# Mutating an antibody Fv against a RelE/ParE family toxin

The target is a type II toxin-antitoxin system RelE/ParE family toxin from Actinomycetes.

Target sequence: MTDAWTWEYNPDAEHVIAGFPPTVILEVERLADQLAILGRDAVHAGRGPLHGGGLRTLDLYGGRGFLNFIVAEHLRLVLIVRVTWMD

Starting binder, with VH and VL each numbered sequentially: VH: QVQLVQSGAEVKKPGASVKVSCKASGYDFLRFDMHWVRQAPGQGLEWMGRIKPYTGYTKYAPRLQDRVTMTRDTSTSTVYMELSSLRSEDTAVYYCARSRHNKNDLDYWGQGTTVTVSS VL: DVVMTQSPLSLPVTLGQPASISCKSSQSIVGGGGRSRLNWFQQRPGQSPRRLIYEASKRDSGVPDRFSGSGSGTDFTLKISRVEAEDVGVYYCMQHYYDIATFGQGTRLEIK

Co-folded model of the target and the binder:
């Protein structure tokens, strides 16, 4: 079987999502699942460096918040590193 | 092909420490997490904690947090678990087990290391 | 801490008959995408544990199709449709709600 891409919170869930409403966390995880489905193509998802990679950003709920992620290609891993929620 | 080979049995006195090793082979060590699970005689399984080999970051079961330390050596693909201030109730078989990132699914287990703490 | 409660703790079963093991969590363990963060393990006498089921219902490679997992939220079940002699052992559920994992107490399956 080919190695599947996955995602995780970096450094862990407590640091990234503790204290956020459950609905925000579920949306973050829905988007993270979709980034893992994209696999290597996630290097171009969202906003970030024009050539891809680096620290990237997806909006939450039409801009009421956002998440930051990094694609670690050599690990086949999407790292969710920060969540920001305005309300 | 995946193998987790643990160090040999240990006999310790109360108050001492023990360090158990788990050497991984047959897969990319950095792409999986490593967990430690123990089982006292006649008892169930107790999760002790997890280390992420890529970063070295650890998370421990709250009950053991003050006494357990997990480390790794990426050059030898080896994880270590050290338990300090040993008590008789720490007598158990200690297992390492790997998981996929964010899955904690413990798909492969080591052979176990018996640690006996006796006065 | 999330507490996992298994029942029954001892399960004598006649060869060829079904068996059912319950695991209840003290709080929901459903994560993103609706996936349940629950695994089932089998430990045969004298052996290391072996994963049977992950994500509540997905069978591991090499696990016979007589094993099935179901449930979500707080209530989970492992079923064996027709118990065979090789199924003797202790069965554990384990939750892994993000950073911390906990096991149920175990269910000892025996042939009566």
């Amino acid at each position: 079987m080919t190695d599947a891409w996955t995602w995780e919170y970096n450094p862990d869930a407590e640091h990234v999502i503790a204290g956020f409403p459950p609905t925000v966390i579920l949306e973050v995880e829905r988007l993270a699942d979709q980034l893992a489905i994209l696999g290597r193509d996630a290097v171009h998802a969202g906003r970030g460096p024009l050539h891809g990679g680096g620290l990237r950003t997806l909006d939450l709920y039409g801009g009421r918040g956002f998440l930051n992620f990094i694609v670690a290609e050599h690990l086949r891993l999407v790292l969710i590193v920060r969540v920001t929620w305005m309300d | 092909q995946v193998q987790l080979v643990q160090s040999g049995a240990e006999v310790k006195k109360p108050g001492a420490s023990v360090k158990v090793s788990c050497k991984a082979s047959g897969y990319d060590f950095l792409r999986f997490d490593m967990h430690w699970v123990r089982q006292a005689p006649g008892q169930g399984l107790e999760w002790m904690g997890r280390i992420k080999p890529y970063t070295g970051y650890t998370k421990y079961a709250p009950r053991l947090q003050d006494r357990v330390t997990m480390t790794r050596d990426t050059s030898t693909s080896t994880v270590y678990m050290e338990l300090s201030s040993l008590r008789s109730e720490d007598t158990a078989v200690y297992y390492c087990a790997r998981s996929r990132h964010n899955k904690n699914d413990l798909d492969y287990w080591g052979q176990g290391t018996t640690v006996t703490v006796s006065s | 801490d999330v507490v996992m409660t298994q029942s029954p703790l001892s399960l004598p079963v006649t060869l060829g008959q079904p068996a059912s093991i319950s695991c209840k969590s003290s709080q929901s363990i459903v994560g993103g995408g609706g996936r349940s963060r629950l695994n089932w393990f089998q430990q045969r006498p004298g052996q290391s544990p072996r994963r049977l089921i992950y994500e509540a219902s997905k069978r591991d490679s090499g696990v016979p199709d007589r094993f099935s997992g179901s449930g979500s939220g707080t209530d989970f079940t492992l079923k064996i449709s027709r118990v065979e002699a090789e199924d003797v052992g202790v069965y554990y559920c384990m939750q892994h709600y993000y950073d911390i994992a906990t096991f149920g107490q175990g269910t000892r399956l025996e042939i009566k």

All structures and outcomes here are computed predictions, and none has been confirmed by experiment.

1. Problem: Will VH p.Arg31Ser, p.Asn102Glu and p.Lys103Tyr, with VL p.Arg37His, let the binder engage the target more strongly? Solution: No, far less strongly, by prediction. No reliable pose emerges, so only the old contacts offer clues. VH Arg31 and VL Arg37 form salt bridges with target Asp3 and Glu29 respectively, while VH Asn102 hydrogen-bonds to the backbone of target Trp7. Removing positive charges and placing a glutamate near target Glu8 probably suits this acidic surface poorly. The starting design is kept.

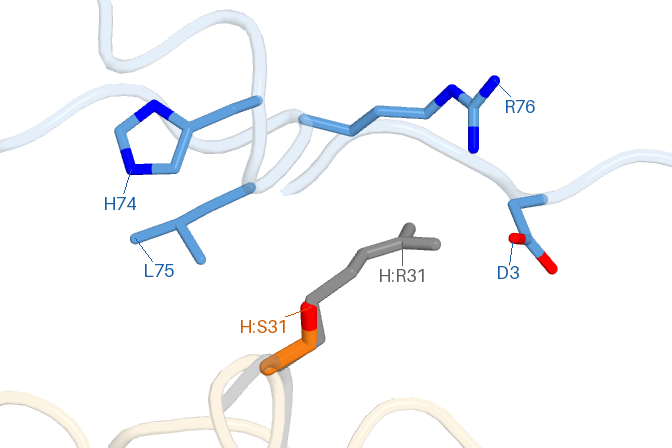
VH p.Arg31Ser laid onto the earlier pose, with the old side chain gray, the new one orange, and target Asp3, His74, Leu75 and Arg76 blue. These views use one predicted model apiece and draw its polar contacts as dashes; a bond that most other predictions lack is treated as absent in the text.

2. Problem: Could VH p.His101Pro and p.Lys103Ile give the binder a tighter hold? Solution: Yes, a tighter predicted hold. In CDR-H3, His101 rests against target Thr6, Glu8 and Leu77, whereas proline keeps only Leu77. VH position 103 grazes target Thr6 before and after, and VL Arg37 loses its salt bridge. These contacts do not explain the gain. Both mutations are carried forward.

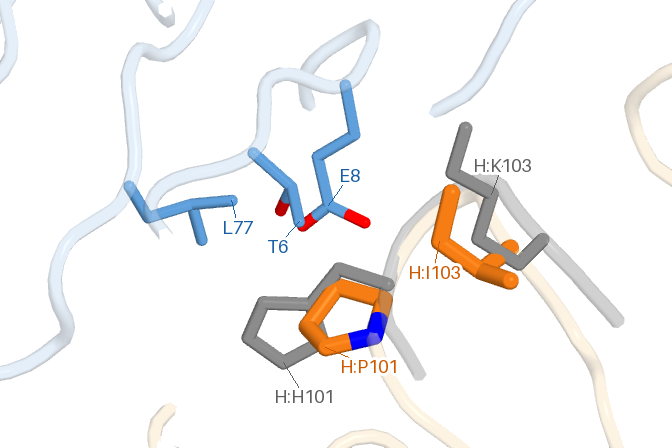
VH p.His101Pro and p.Lys103Ile with target Thr6, Glu8 and Leu77.

3. Problem: Would the variant with VH p.Tyr54Gly and p.Pro101Leu bind better or worse than the best design so far? Solution: Far worse, as modelled, with no dependable placement. Tyr54 in CDR-H2 lies against target His74 and Leu75 and hydrogen-bonds to the histidine, contacts that glycine has no side chain to replace. Leucine may also reshape CDR-H3 beside target Leu77. Either could be responsible, and neither is kept.

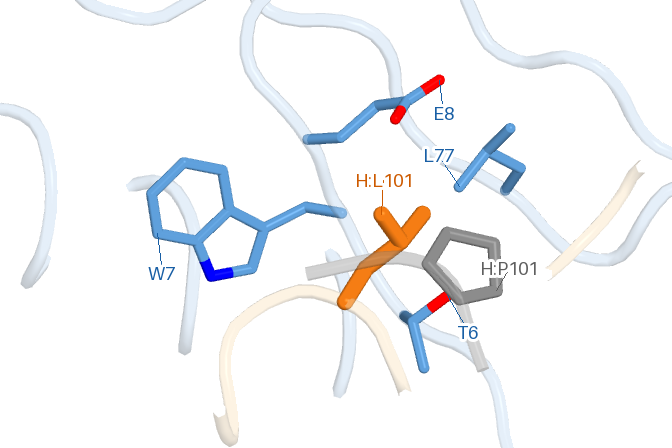
VH p.Pro101Leu with target Thr6, Trp7, Glu8 and Leu77.

4. Problem: Do VH p.Phe32Tyr, p.Lys59Arg and p.Pro101Asn, with VL p.Gly33Asn, weaken or strengthen the binder's grip? Solution: They greatly weaken the predicted grip and leave the pose uncertain. Beforehand, VH Lys59 pairs with target Asp12 and Glu14, VH Pro101 meets target Leu77, and the other two sites make only glancing contact. Arginine preserves the charge but may fit the acidic pair differently. The effects cannot be separated, and all four mutations are dropped.

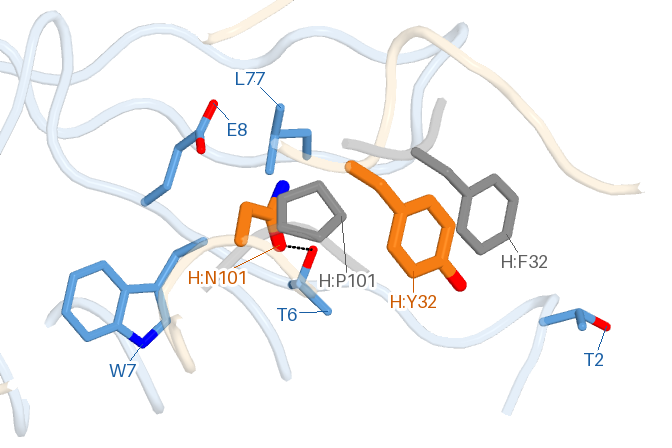
VH p.Pro101Asn and p.Phe32Tyr with target Thr2, Thr6, Glu8 and Leu77.

5. Problem: Will VH p.Phe32Tyr and VL p.Arg37Tyr let the binder engage more strongly? Solution: No, computed binding is far weaker, with no trustworthy pose. VH Phe32 only brushes target Thr2, as VL Arg37 does target Trp7, so direct contacts explain little. The arginine may contribute through its charge or by supporting CDR-L1. The variant is set aside.

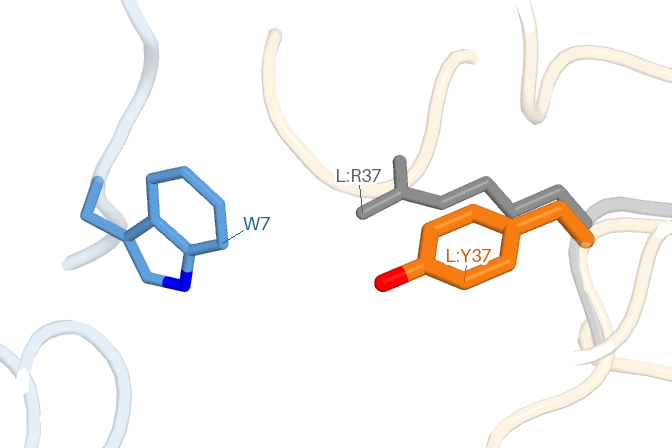
VL p.Arg37Tyr laid onto the earlier pose, with target Trp7.

6. Problem: Could VL p.Tyr98His give the binder a tighter hold? Solution: Yes, the modelled hold is tighter. This CDR-L3 tyrosine sits against target Tyr9, Ala13, Ile17 and Glu29 and hydrogen-bonds to the glutamate. Histidine keeps that bond and the packing against Ala13 and Ile17. A smaller polar ring may fit more comfortably while still donating a hydrogen bond. The mutation joins the best design so far.

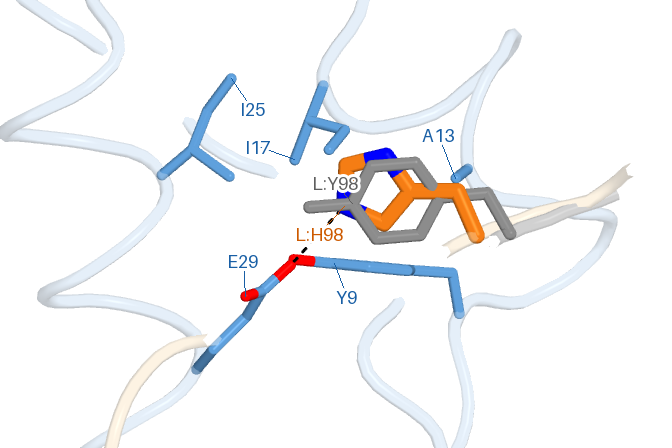
VL p.Tyr98His with target Tyr9, Ala13, Ile17, Ile25 and Glu29.

7. Problem: Would the variant with VH p.Tyr27Val, p.Asp28Met and p.Arg31Trp, plus VL p.Tyr97Leu, bind better or worse? Solution: Worse, by prediction, and in a different pose. In CDR-H1, Trp31 and Met28 both reach target His74, but Arg31's salt bridge to target Asp3 disappears, as does Tyr27's contact with target Met1. VL position 97 makes no lasting contact either way. The new packing apparently fails to repay the losses, and nothing is carried forward.

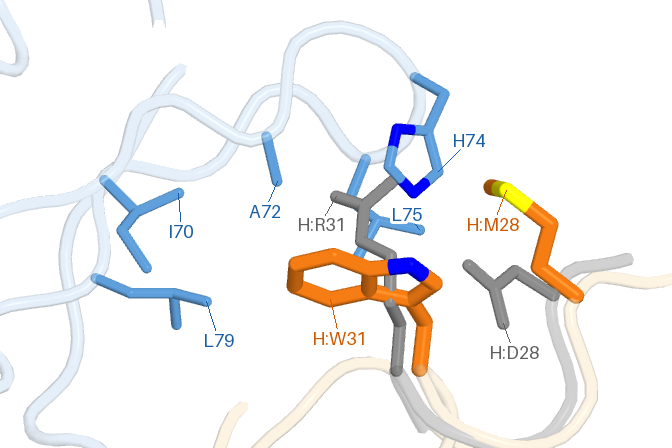
VH p.Arg31Trp and p.Asp28Met, with the old binder laid onto the new pose, near target Ile70, Ala72, His74, Leu75 and Leu79.

8. Problem: Does VL p.Gly32Asn weaken or strengthen the grip? Solution: It sharply weakens the computed grip, and no convincing pose remains. This CDR-L1 glycine hydrogen-bonds to target Glu29 through its backbone. Such a close approach may leave no room for a side chain, or may need a backbone shape that glycine adopts most easily. Glycine stays.

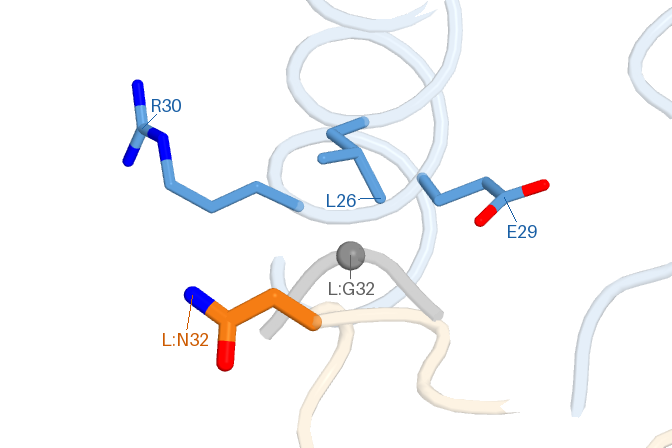
VL p.Gly32Asn laid onto the earlier pose, with target Leu26, Glu29 and Arg30.

9. Problem: Will VH p.Tyr27Ile and VL p.Arg35Tyr let the binder engage more strongly? Solution: No, it is expected to engage less strongly. VH Tyr27 touches target Met1, and VL Arg35 in CDR-L1 forms a salt bridge with target Asp33. Neither replacement keeps a stable contact. The lost charge pair is a plausible cause, though it is not tested alone. Both mutations are discarded.

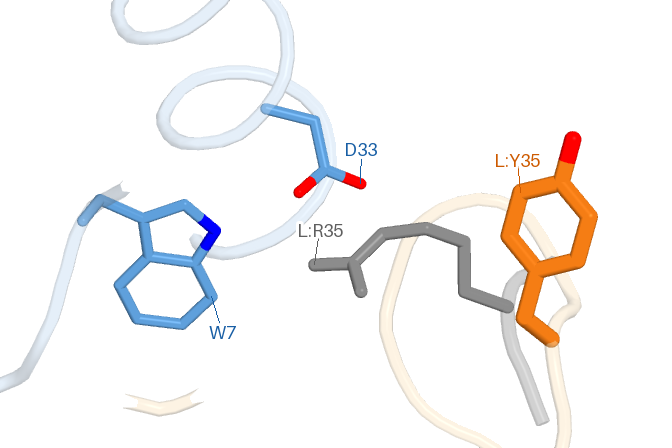
VL p.Arg35Tyr with target Trp7 and Asp33.

10. Problem: Could VL p.Arg35Thr and p.Arg37Gln tighten the hold? Solution: No, the predicted hold is far looser, and the binder cannot be placed reliably. Neutral residues replace two CDR-L1 arginines, one paired with target Asp33 and the other skimming target Trp7. This suggests that the loop needs positive charge opposite the target's acidic helix. Both arginines remain.

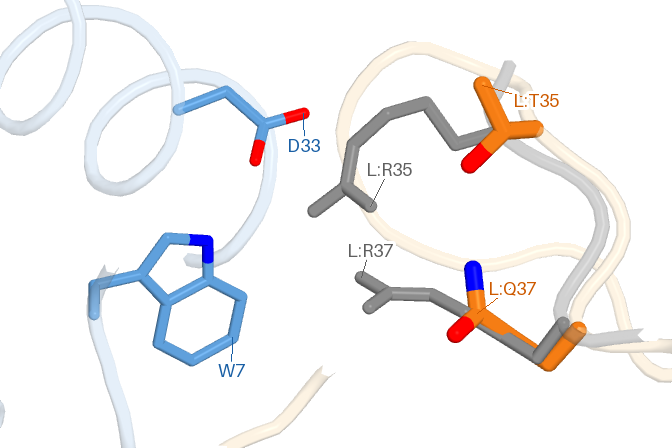
VL p.Arg35Thr and p.Arg37Gln with target Trp7 and Asp33.

11. Problem: Would the VL p.Asp99Arg variant bind better or worse than the best design so far? Solution: Far worse in the prediction, with no settled pose. Asp99 in CDR-L3 lies near target Asp12 and Glu14, so reversing its charge looks attractive. However, it also hydrogen-bonds to the backbone of target Ala13 and Glu14, at the start of a helix. A long hydrogen-bond donor probably cannot replace a short acceptor there. Aspartate is retained.

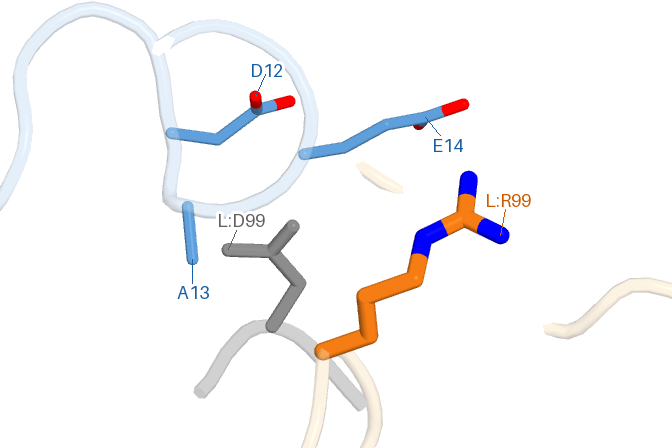
VL p.Asp99Arg laid onto the earlier pose, with target Asp12, Ala13 and Glu14.

12. Problem: Does VH p.Gly26Ser weaken or strengthen the grip? Solution: Neither, the modelled grip is essentially unchanged. This CDR-H1 glycine scarcely reaches target Met1, and serine makes no persistent contact, consistent with a peripheral position. The mutation is not adopted.

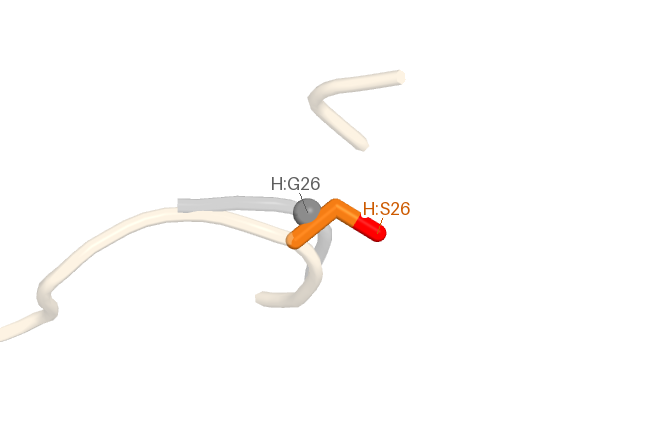
VH p.Gly26Ser, with no target residue close enough to be drawn.

13. Problem: Will VL p.Gly32Tyr and p.His98Phe let the binder engage more strongly? Solution: No, far less strongly as computed, leaving the pose unresolved. Both original residues hydrogen-bond to target Glu29. Phenylalanine's ring cannot donate that bond, and tyrosine may crowd the glycine's site, so both links could be lost together. Neither mutation is kept.

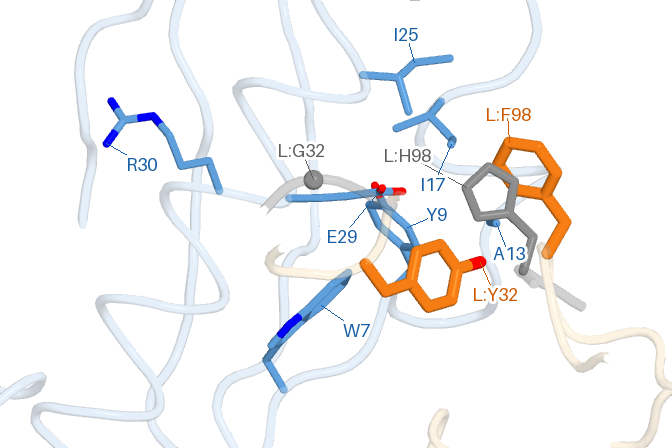
VL p.Gly32Tyr and p.His98Phe laid onto the earlier pose, with target residues including Tyr9, Ala13, Ile17 and Glu29.

14. Problem: Could VL p.Gly32Tyr and p.Asp99His give a tighter hold? Solution: No, a far looser hold is predicted, without a credible pose. The mutations threaten the glycine's bond to target Glu29 and the aspartate's bonds to the backbone of target Ala13 and Glu14. Each position has already proved sensitive on its own, so either change might suffice. Both are dropped.

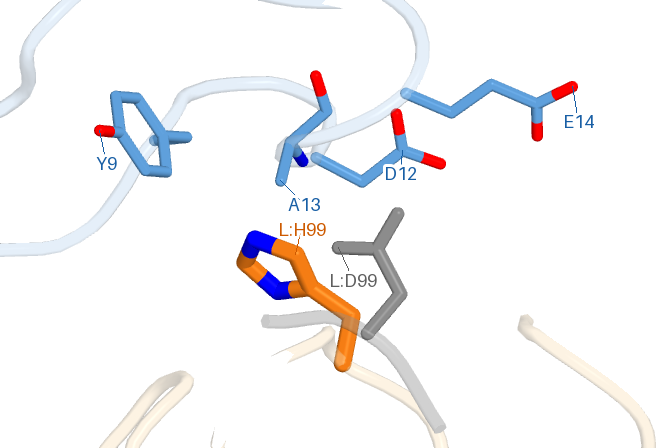
VL p.Asp99His laid onto the earlier pose, with target Tyr9, Asp12, Ala13 and Glu14.

15. Problem: Would the variant with VH p.Phe32Tyr and p.Pro101His, plus VL p.Ser36Asn and p.Ala101Arg, bind better or worse? Solution: Better, by prediction. VH Tyr32 trades phenylalanine's contact with target Thr2 for packing and a hydrogen bond with Asp3. The restored VH His101 gives up proline's backbone bond to target Thr6, still lies against Thr6 and Leu77, and adds packing and a hydrogen bond with Glu8. Neither VL site contacts the target steadily. Elsewhere, VH Arg31 and Arg100 gain bonds to the backbone of target His74 and Ala4 respectively, while VH Lys52 and Asn102 lose packing against target Glu8. The new hydrogen bonds may explain the gain, but no single mutation can be credited. All four are carried forward.

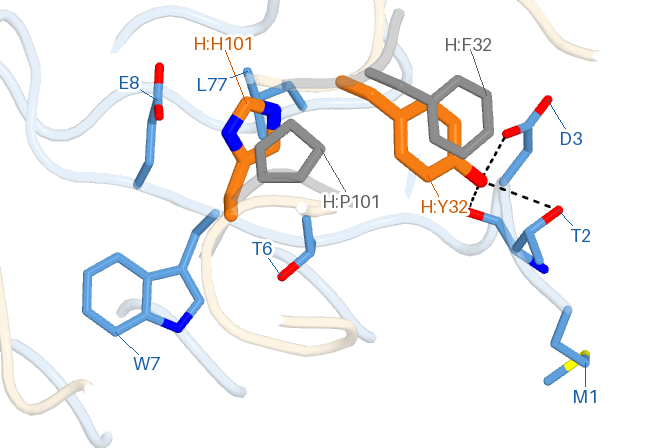
VH p.Pro101His and p.Phe32Tyr with target Thr2, Asp3, Thr6, Glu8 and Leu77.

16. Problem: Do VH p.Leu30Ile and VL p.Asp99Glu weaken or strengthen the grip? Solution: They greatly weaken the predicted grip. VH Ile30 settles against target Leu75, which leucine only grazes. VL Glu99 keeps the bond to the backbone of target Ala13 but loses the one to Glu14. VH Lys59 also loses its salt bridge to target Asp12, and VL His98 its contact with target Ile17. Glutamate's extra methylene may disturb this network, although the VH mutation cannot be excluded. Neither is kept.

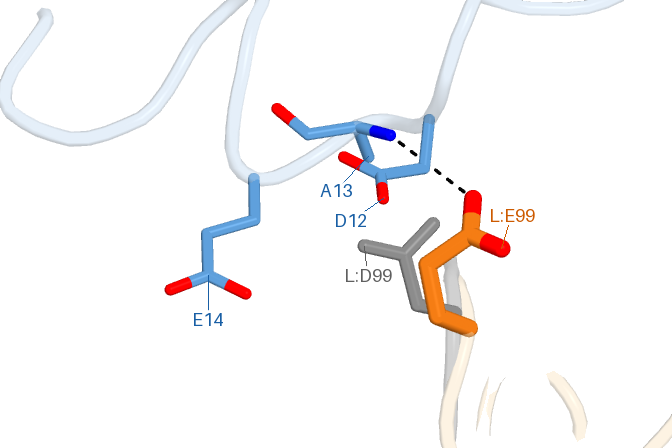
VL p.Asp99Glu with target Asp12, Ala13 and Glu14.

The best design overall is variant 15, predicted to bind far better than the start. It carries VH p.Phe32Tyr and p.Lys103Ile, and VL p.Ser36Asn, p.Tyr98His and p.Ala101Arg.

Final sequence: VH: QVQLVQSGAEVKKPGASVKVSCKASGYDFLRYDMHWVRQAPGQGLEWMGRIKPYTGYTKYAPRLQDRVTMTRDTSTSTVYMELSSLRSEDTAVYYCARSRHNINDLDYWGQGTTVTVSS VL: DVVMTQSPLSLPVTLGQPASISCKSSQSIVGGGGRNRLNWFQQRPGQSPRRLIYEASKRDSGVPDRFSGSGSGTDFTLKISRVEAEDVGVYYCMQHYHDIRTFGQGTRLEIK

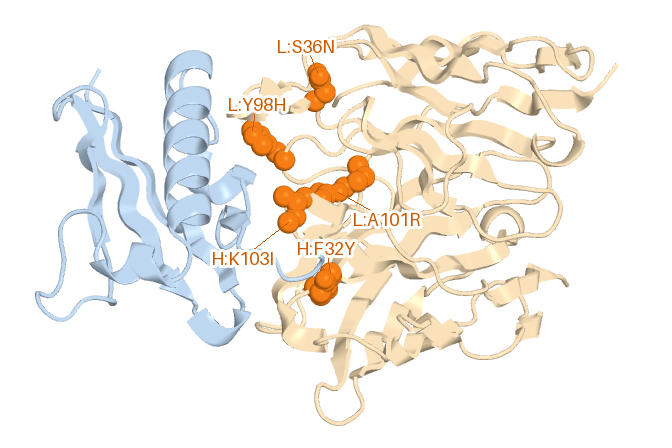
The final complex, with the target pale blue, the binder pale orange and side chains that differ from the start as orange spheres.

The predictions favor a binder that meets this target's acidic residues with positive side chains: VH Arg31 for target Asp3, VH Lys52 for Glu8, VH Lys59 for Asp12 and Glu14, and VL Arg35 for Asp33. They also favor rings that both pack and hydrogen-bond: VH Tyr32 at target Asp3, VH Tyr57 at Asp12, VH His101 at Glu8 and VL His98 in the patch formed by Ala13, Ile17 and Glu29. Only the last is isolated as an improvement, and proline also serves at VH position 101. VH Tyr54 covers target Leu75, while VH Arg100 and Asn102 bond to the target's backbone.

In VL, the predictions favor glycine at position 32 and the short aspartate at 99, despite its acidic neighbors on the target. They argue against enlarging either residue, removing the CDR-L1 arginines, or trading salt bridges and hydrogen bonds for hydrophobic bulk.